The starting design was an antibody Fv that sat against UPF0225 protein Rmet_0111, from Cupriavidus metallidurans, making contact almost entirely through its heavy chain.

Target sequence: MTNKGRAGTGPAPCPCGNGAYDTCCGRFHRGEASPPTAEALMRSRYSAYVLGDVSWLRQTWHASTCPPDLSADPGTNWLGLTVKSHAQQDATHATVEFVARYKVGGRAHRLHELSRFVFESREPGEASRWLYVDGDLREPA

Starting design: VH: QVQLVQSGAEVKKPGASVKVSCKASGYTFIRHYIHWVRQAPGQGLEWMGYINPYLGITKYNEKFKGKATMTSDTSASTAYMELSSLRSDDTAVYYCARTSKKSAAFAYWGQGTTVTVSS VL: DIVMTQSPSTLSASVGDRVTITCKASQSIKKDLAWYQQKPGKAPKLLISDASTLQSGVPSRFSGSGSGTEFTLTISSLQPDDFATYFCQQYLQTPWTFGQGTKLEIK

Predicted starting complex, target first:
């Protein structure tokens, strides 16, 4: 977990680009509310990658697709997130198209994905929530 | 069936570099990390690090930082590990490995690539 | 780093014997422990994950137990195919580390 003082001292911007962390993704990360839409979840997961919050990534990942070796990666320099579209196909299925930019070892990377989300319980007996399943990668032109 | 097929054995001189490949099949390549494990002759196993092919993000055991460089080519479903500035104590078998879907134990292993460094 | 220490380093046994290999972690690894079998010239083969979960296709004479810092691999009735080297490995935190190995030899 990132140092709360670093994320919570003053009006730190949210990594996802939507205002202040404490009133945007931070409230989800602290468990004060659940992301109300797949887009809100996706933005909160991007912020978790930036902050190294592996716990948030794991708990919001569909169990069938979550990597068991998921680990924090402090060597990545995240550069930004652009949400290109979002669509809710029905009450329990949604997609979000986004572009994330980052550097690894000084080399620029661009992740363009149409991501699939479901609204269901992650484990038997848990409340339903939006969960990331997987997605289709789109190569830049 | 999940398979990891590695490139063949290499004989190198000190100071050279070598790039070992690990071609994956039978699963969605970007959905699983590829780990690298080293075994020096007559010795135990050492975890070297991983690459996350989805993001291209790597993590290295500190012992191998600067020695090993891990990359992947998602269009070829192939992971690579390059060893630089080879020394005789880099002589080893190098394995790629992948976890199961449910546990971080290594359920799948490549056949191993023997790298021999001699003058 | 979490140090994994196996005992014994070498074990001589006969077909039909019950053998036990111990793995100790320098700090708690909960149940995040695997056991591997390795024969000369071959890649390791996963036998046990999560301390006690037997992998598909592994004979039922293999079993694992333990949690925290002390773990065991047991072979209830040793068969000729079981003479190999065995490694434990923790995957609670990076760097992931292996025990030094236990060579199981025919007596």
């Amino acid at each position: 977990m990132t140092n709360k003082g670093r994320a919570g001292t003053g009006p730190a911007p949210c990594p996802c680009g939507n205002g202040a962390y404490d009133t945007c993704c931070g409230r989800f990360h602290r468990g004060e509310a659940s992301p109300p839409t797949a887009e809100a979840l996706m933005r909160s997961r991007y912020s978790a990658y930036v902050l190294g919050d592996v716990s948030w990534l794991r708990q919001t990942w569909h169990a069938s697709t979550c990597p068991p070796d998921l680990s924090a990666d402090p060597g990545t320099n995240w550069l930004g997130l652009t949400v290109k579209s979002h669509a809710q196909q029905d009450a329990t299925h949604a997609t979000v198209e986004f572009v994330a930019r980052y550097k690894v070892g000084g080399r620029a990377h661009r992740l363009h994905e149409l991501s699939r989300f479901v609204f269901e319980s992650r484990e038997p007996g848990e409340a339903s929530r939006w969960l990331y399943v997987d997605g289709d990668l789109r190569e830049p032109a | 069936q999940v398979q990891l097929v590695q490139s063949g054995a290499e004989v190198k001189k000190p100071g050279a570099s070598v790039k070992v490949s690990c071609k994956a099949s039978g699963y969605t390549f970007i959905r699983h990390y590829i780990h690298w494990v080293r075994q020096a002759p007559g010795q135990g196993l050492e975890w070297m690090g991983y690459i996350n092919p989805y993001l291209g993000i790597t993590k290295y055991n500190e012992k191998f930082k600067g020695k090993a460089t891990m990359t992947s080519d998602t269009s070829a479903s192939t992971a690579y590990m390059e060893l630089s500035s080879l020394r005789s104590d880099d002589t080893a078998v190098y394995y790629c490995a992948r976890t199961s879907k449910k546990s971080a134990a290594f359920a799948y292993w490549g056949q191993g690539t023997t790298v021999t460094v001699s003058s | 780093d979490i140090v994994m220490t196996q005992s014994p380093s070498t074990l001589s046994a006969s077909v039909g014997d019950r053998v036990t290999i111990t793995c100790k972690a320098s700090q708690s690894i909960k149940k995040d422990l695997a056991w591997y079998q390795q024969k000369p010239g071959k890649a390791p083969k996963l036998l046990i994950s999560d301390a006690s979960t037997l992998q598909s296709g592994v004979p039922s004479r293999f079993s694992g137990s333990g949690s925290g810092t002390e773990f065991t691999l047991t072979i209830s009735s040793l068969q000729p195919d079981d003479f190999a080297t065995y490694f434990c490995q923790q995957y609670l935190q990076t760097p992931w580390t292996f025990g030094q190995g236990t060579k199981l030899e025919i007596k």

Numbered sequentially along each chain, heavy-chain Y33, H35, T99 and A104 and light-chain W96 surrounded the target's loop residue D69. In CDR-H2, heavy-chain Y54 lay against target L111, E113 and L137, and heavy-chain L55 against target Y49, W78 and Y102. All structures and outcomes here were computed, and none came from an experiment.

The first candidate, heavy-chain Y33N+G56L+I57T, was expected to enhance affinity slightly and became the current lead. In CDR-H2, leucine reached target H109, while threonine traded packing against target T76 for a hydrogen bond to D73. In CDR-H1, asparagine lost target L70 but hydrogen-bonded to D69. No one swap could be credited.

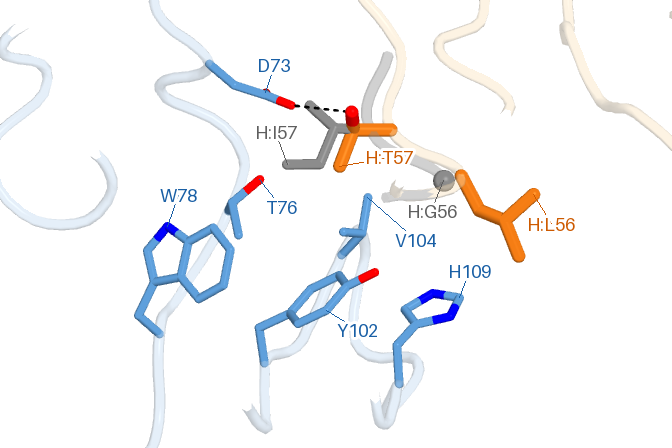
Heavy-chain I57T and G56L near target D73, T76 and H109, with old side chains gray, new ones orange and target residues blue. These views use one predicted model apiece and draw its polar contacts as dashes; only those that persist from model to model count as bonds in the text.

Heavy-chain Y50Q+Y54R+A104Y was predicted to reduce affinity sharply. The arginine formed a salt bridge with target E113, but left L137 and approached the positive R45, while heavy-chain L55 lost target W78. Repulsion and lost packing may have outweighed the new tyrosine's hydrogen bond to the target's P68 backbone.

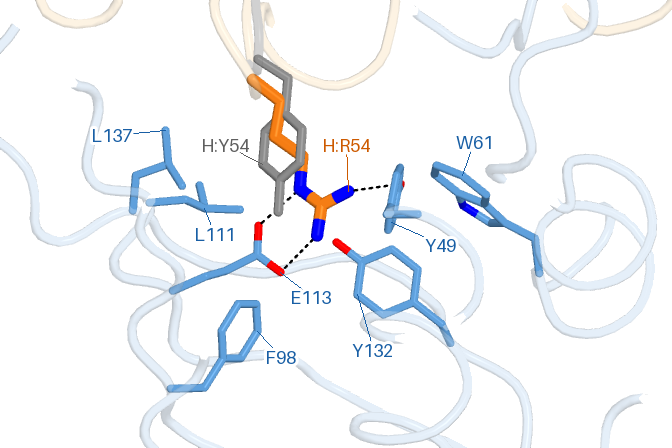
Heavy-chain Y54R among target Y49, L111, E113 and L137.

With heavy-chain H35N+K102E, expected affinity fell steeply. The histidine had hydrogen-bonded to target D69, whereas the CDR-H3 lysine only grazed P68. No reliable binding arrangement emerged, so disruption around that aspartate remained a guess.

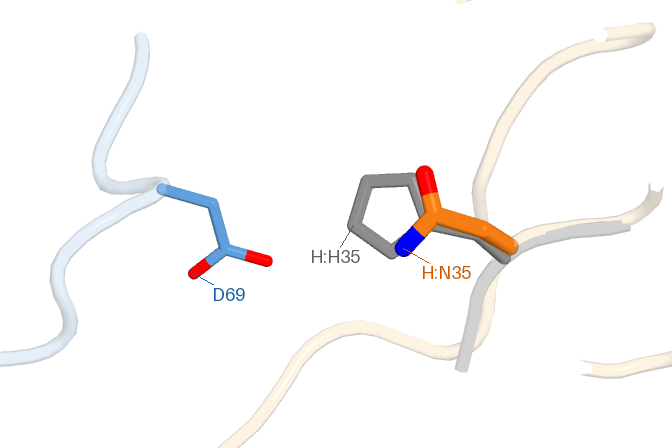
Heavy-chain H35N with target D69.

Next came heavy-chain Y54I+T58M+K102M, and a large predicted loss of affinity. Isoleucine still touched target L111 and L137 but could not hydrogen-bond to E113, and both methionines stayed peripheral. This suggested that hydrophobic contact alone was insufficient at heavy-chain position 54.

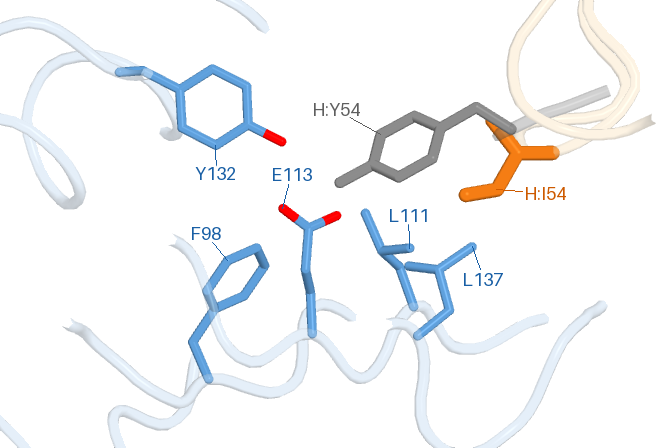
Heavy-chain Y54I beside target L111, E113 and L137.

Heavy-chain L56H+K101L+A104N was expected to reduce affinity greatly. Histidine kept target H109, leucine met T65, and asparagine bonded to the D69 backbone. However, light-chain W96 lost its contact with target D69, perhaps because the enlarged CDR-H3 residue at 104 crowded that site.

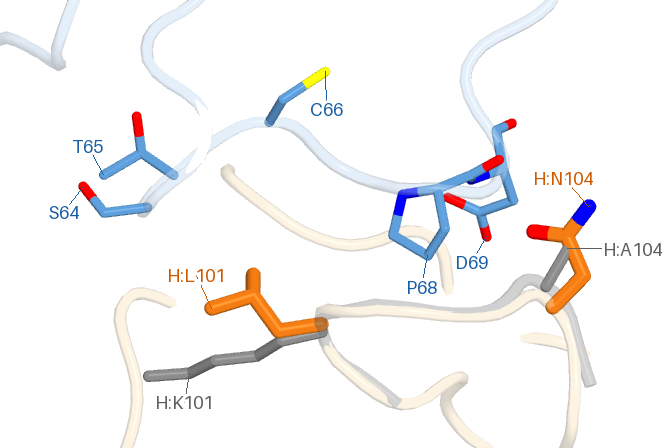
Heavy-chain A104N and K101L near target T65, P68 and D69.

Heavy-chain N33Y+K101S was predicted to enhance affinity and took over as the current lead. The restored tyrosine covered target D69 and L70 and hydrogen-bonded to the S71 backbone. Serine, like the lysine before it, merely brushed target C66 and P68. The ring's broader reach seemed the likelier cause, although the swaps were not separated.

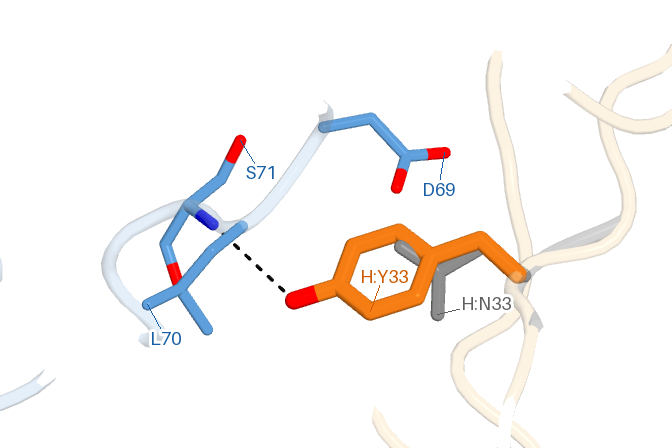
Heavy-chain N33Y alongside target D69, L70 and S71.

Heavy-chain I30V+R31F+T99V left expected affinity about unchanged and was not kept. Phenylalanine gave up the arginine's salt bridge with target D134 and settled against L137, from which the neighbouring valine withdrew. The CDR-H3 valine added contact with target P68. New packing may have offset the lost charge pair.

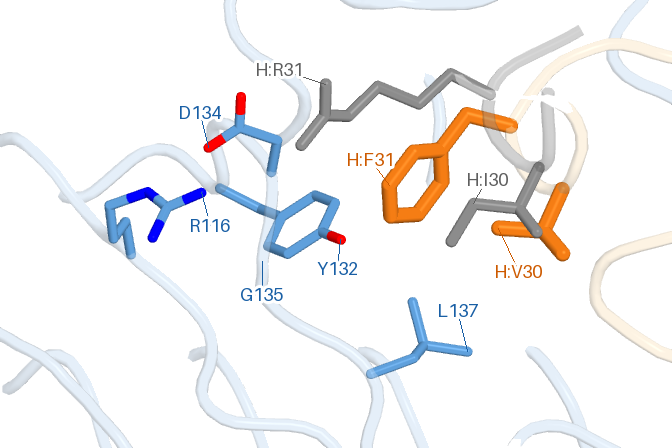
Heavy-chain R31F and I30V near target D134 and L137.

For heavy-chain R31Y+Y33R+Y50Q, the prediction was reduced affinity. Polar contacts appeared: tyrosine bonded to target E113, arginine paired with D73, and glutamine bonded to S71. Against these, the salt bridge to target D134 disappeared and heavy-chain A104 left target P68. The contacts did not clearly explain the decline.

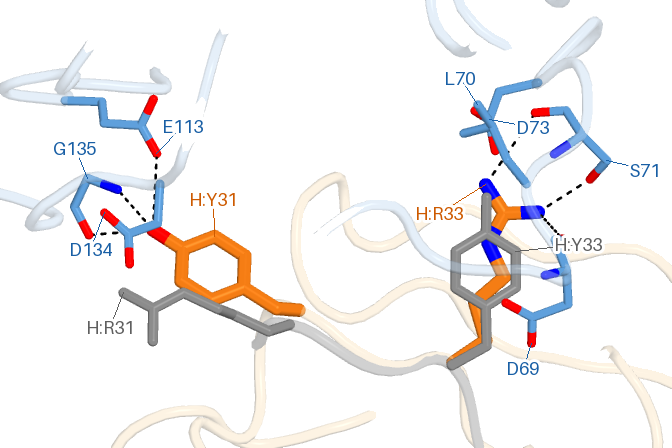
Heavy-chain R31Y and Y33R with target S71, D73, E113 and D134.

Heavy-chain I30V+H32R brought a slight gain in predicted affinity, and both swaps were carried forward. Valine held on to target L137, which heavy-chain Y54 now also touched. Where histidine had made no consistent contact, arginine skimmed the target loop from S64 to P68, a small change in keeping with a small gain.

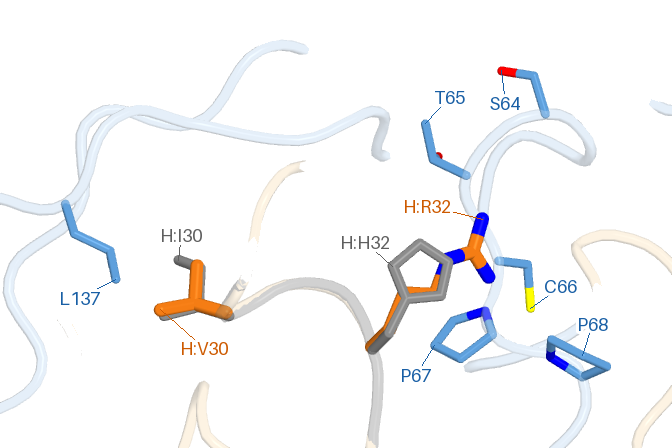
Heavy-chain H32R and I30V with target S64 through P68 and L137.

With heavy-chain Y54R+T57L, expected affinity held roughly level, so the current lead stayed. Arginine lost target L137 but kept L111, paired with E113 and hydrogen-bonded to Y49 and Y132. Leucine exchanged the hydrogen bond to target D73 for added packing against Y102. Arginine was thus tolerated here, suggesting that its earlier setback depended on the accompanying swaps or the surrounding sequence.

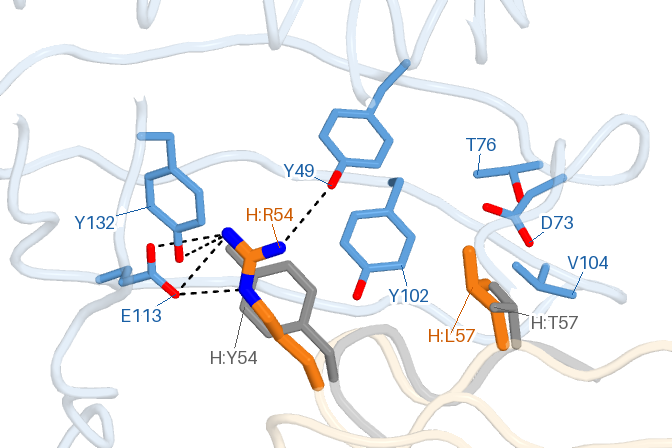
Heavy-chain Y54R and T57L among target Y49, D73, Y102, E113 and Y132.

Heavy-chain Y54M + light-chain W96H was expected to reduce affinity substantially. Methionine preserved packing with target L111 and L137 but lost the bond to E113. In CDR-L3, the smaller histidine no longer rested against target D69. Either loss could have mattered.

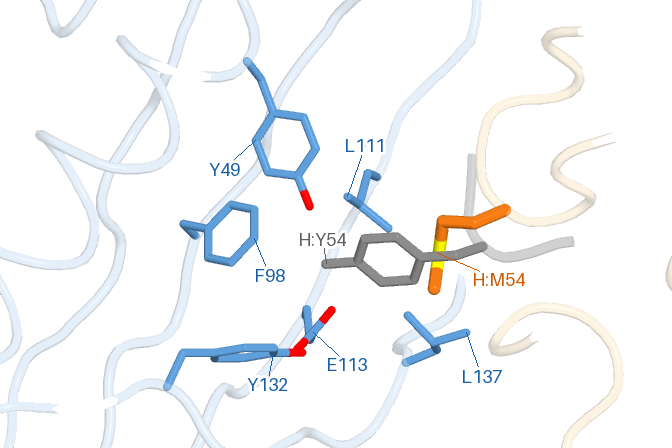
Heavy-chain Y54M beside target L111, E113 and L137.

Heavy-chain Y33N+Y50Q+T99W fell far below the current lead in predicted affinity. It removed two rings that had lain along target D69 to S71 and put a bulky tryptophan where threonine had touched D69. Lost packing and crowding were plausible, but the binder could not be placed with confidence.

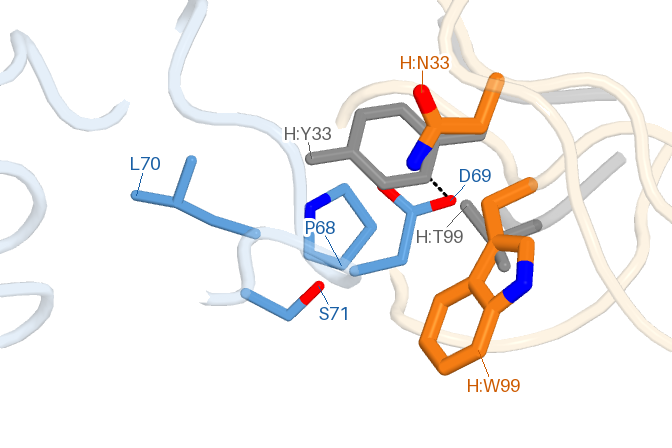
Heavy-chain Y33N and T99W with target P68, D69, L70 and S71.

For heavy-chain T57L+T99S+K102Y, a large reduction in affinity was expected. The threonines had contacted target D73 and D69, respectively, and the new arrangement was uncertain. Since the leucine had been tolerated before, suspicion fell on the CDR-H3 swaps.

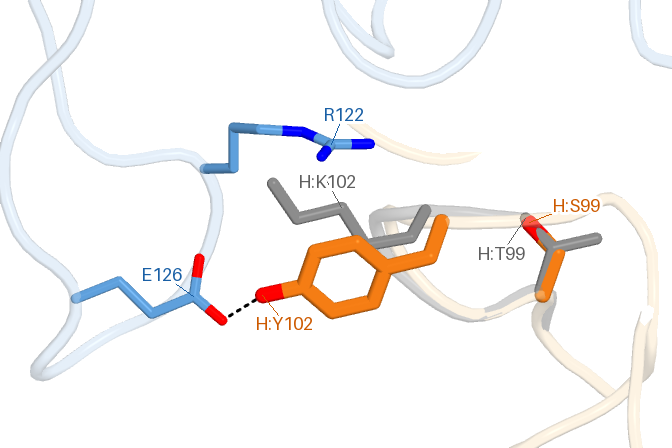
Heavy-chain K102Y and T99S near target R122 and E126, with the old binder laid onto the new pose.

Heavy-chain R32W+Y54V cut predicted affinity severely. Tryptophan replaced a lightly engaged arginine, and valine lacked the reach and hydroxyl with which tyrosine had bonded to target E113. That fitted the other nonpolar swaps at this position, though there was no dependable structure to confirm it.

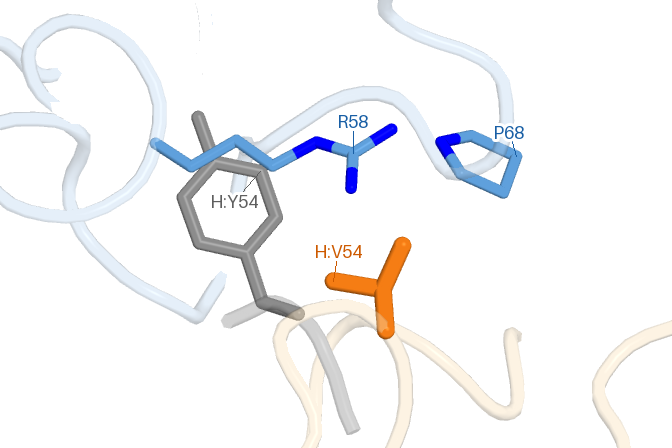
Heavy-chain Y54V near target R58 and P68, with the old binder superimposed on the new pose.

Heavy-chain S100Q+K102W was expected to reduce affinity by a wide margin. Both original CDR-H3 residues had only grazed target P68, and the candidate found no convincing placement, so the contacts left this result unexplained.

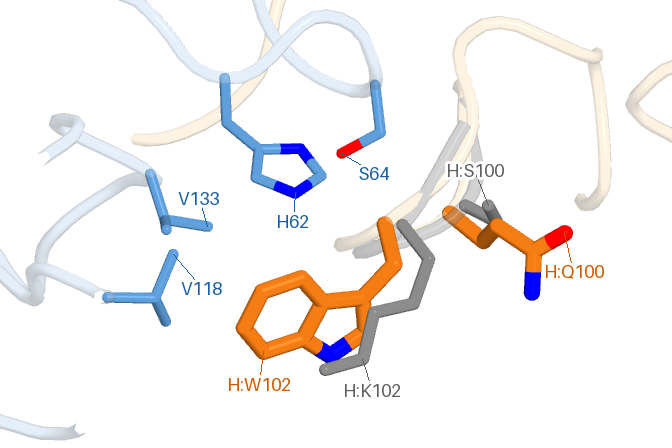
Heavy-chain K102W and S100Q near target H62, S64, V118 and V133, with the old binder overlaid on the new pose.

The best design overall carried heavy-chain I30V+H32R+G56L+I57T+K101S, with heavy-chain Y33 restored and the light chain unchanged. Its predicted affinity was far better than that of the start.

Final design: VH: QVQLVQSGAEVKKPGASVKVSCKASGYTFVRRYIHWVRQAPGQGLEWMGYINPYLLTTKYNEKFKGKATMTSDTSASTAYMELSSLRSDDTAVYYCARTSSKSAAFAYWGQGTTVTVSS VL: DIVMTQSPSTLSASVGDRVTITCKASQSIKKDLAWYQQKPGKAPKLLISDASTLQSGVPSRFSGSGSGTEFTLTISSLQPDDFATYFCQQYLQTPWTFGQGTKLEIK

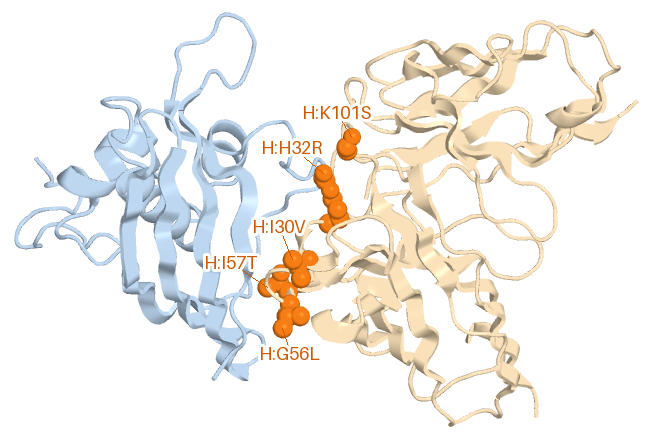
The whole final complex, with the target pale blue, the binder pale orange and side chains that differ from the start as orange spheres.

Taken together, the predictions favored a binder that enclosed target D69, using an aromatic ring at heavy-chain 33, a hydrogen-bonding histidine at 35, compact side chains at 99 and 104, and light-chain W96. Over the target's strands, they favored a heavy-chain residue 54 that could both pack and engage target E113, as tyrosine did and arginine could in one setting.

Around these, the preferred heavy chain had L55 against the target's aromatic cluster, Y50 on target S71, L56 on target H109, T57 bonded to target D73, a small hydrophobic residue at 30 by target L137, and R31 near the target's acidic E113 and D134. Because swaps always came in groups, the cautions remained inferences: the predictions favored avoiding nonpolar replacements at heavy-chain 54, extra bulk at 99 or 104, and the loss of heavy-chain H35 or light-chain W96. They also favored keeping heavy-chain K102, which hardly met the target, yet was never replaced without a large predicted loss.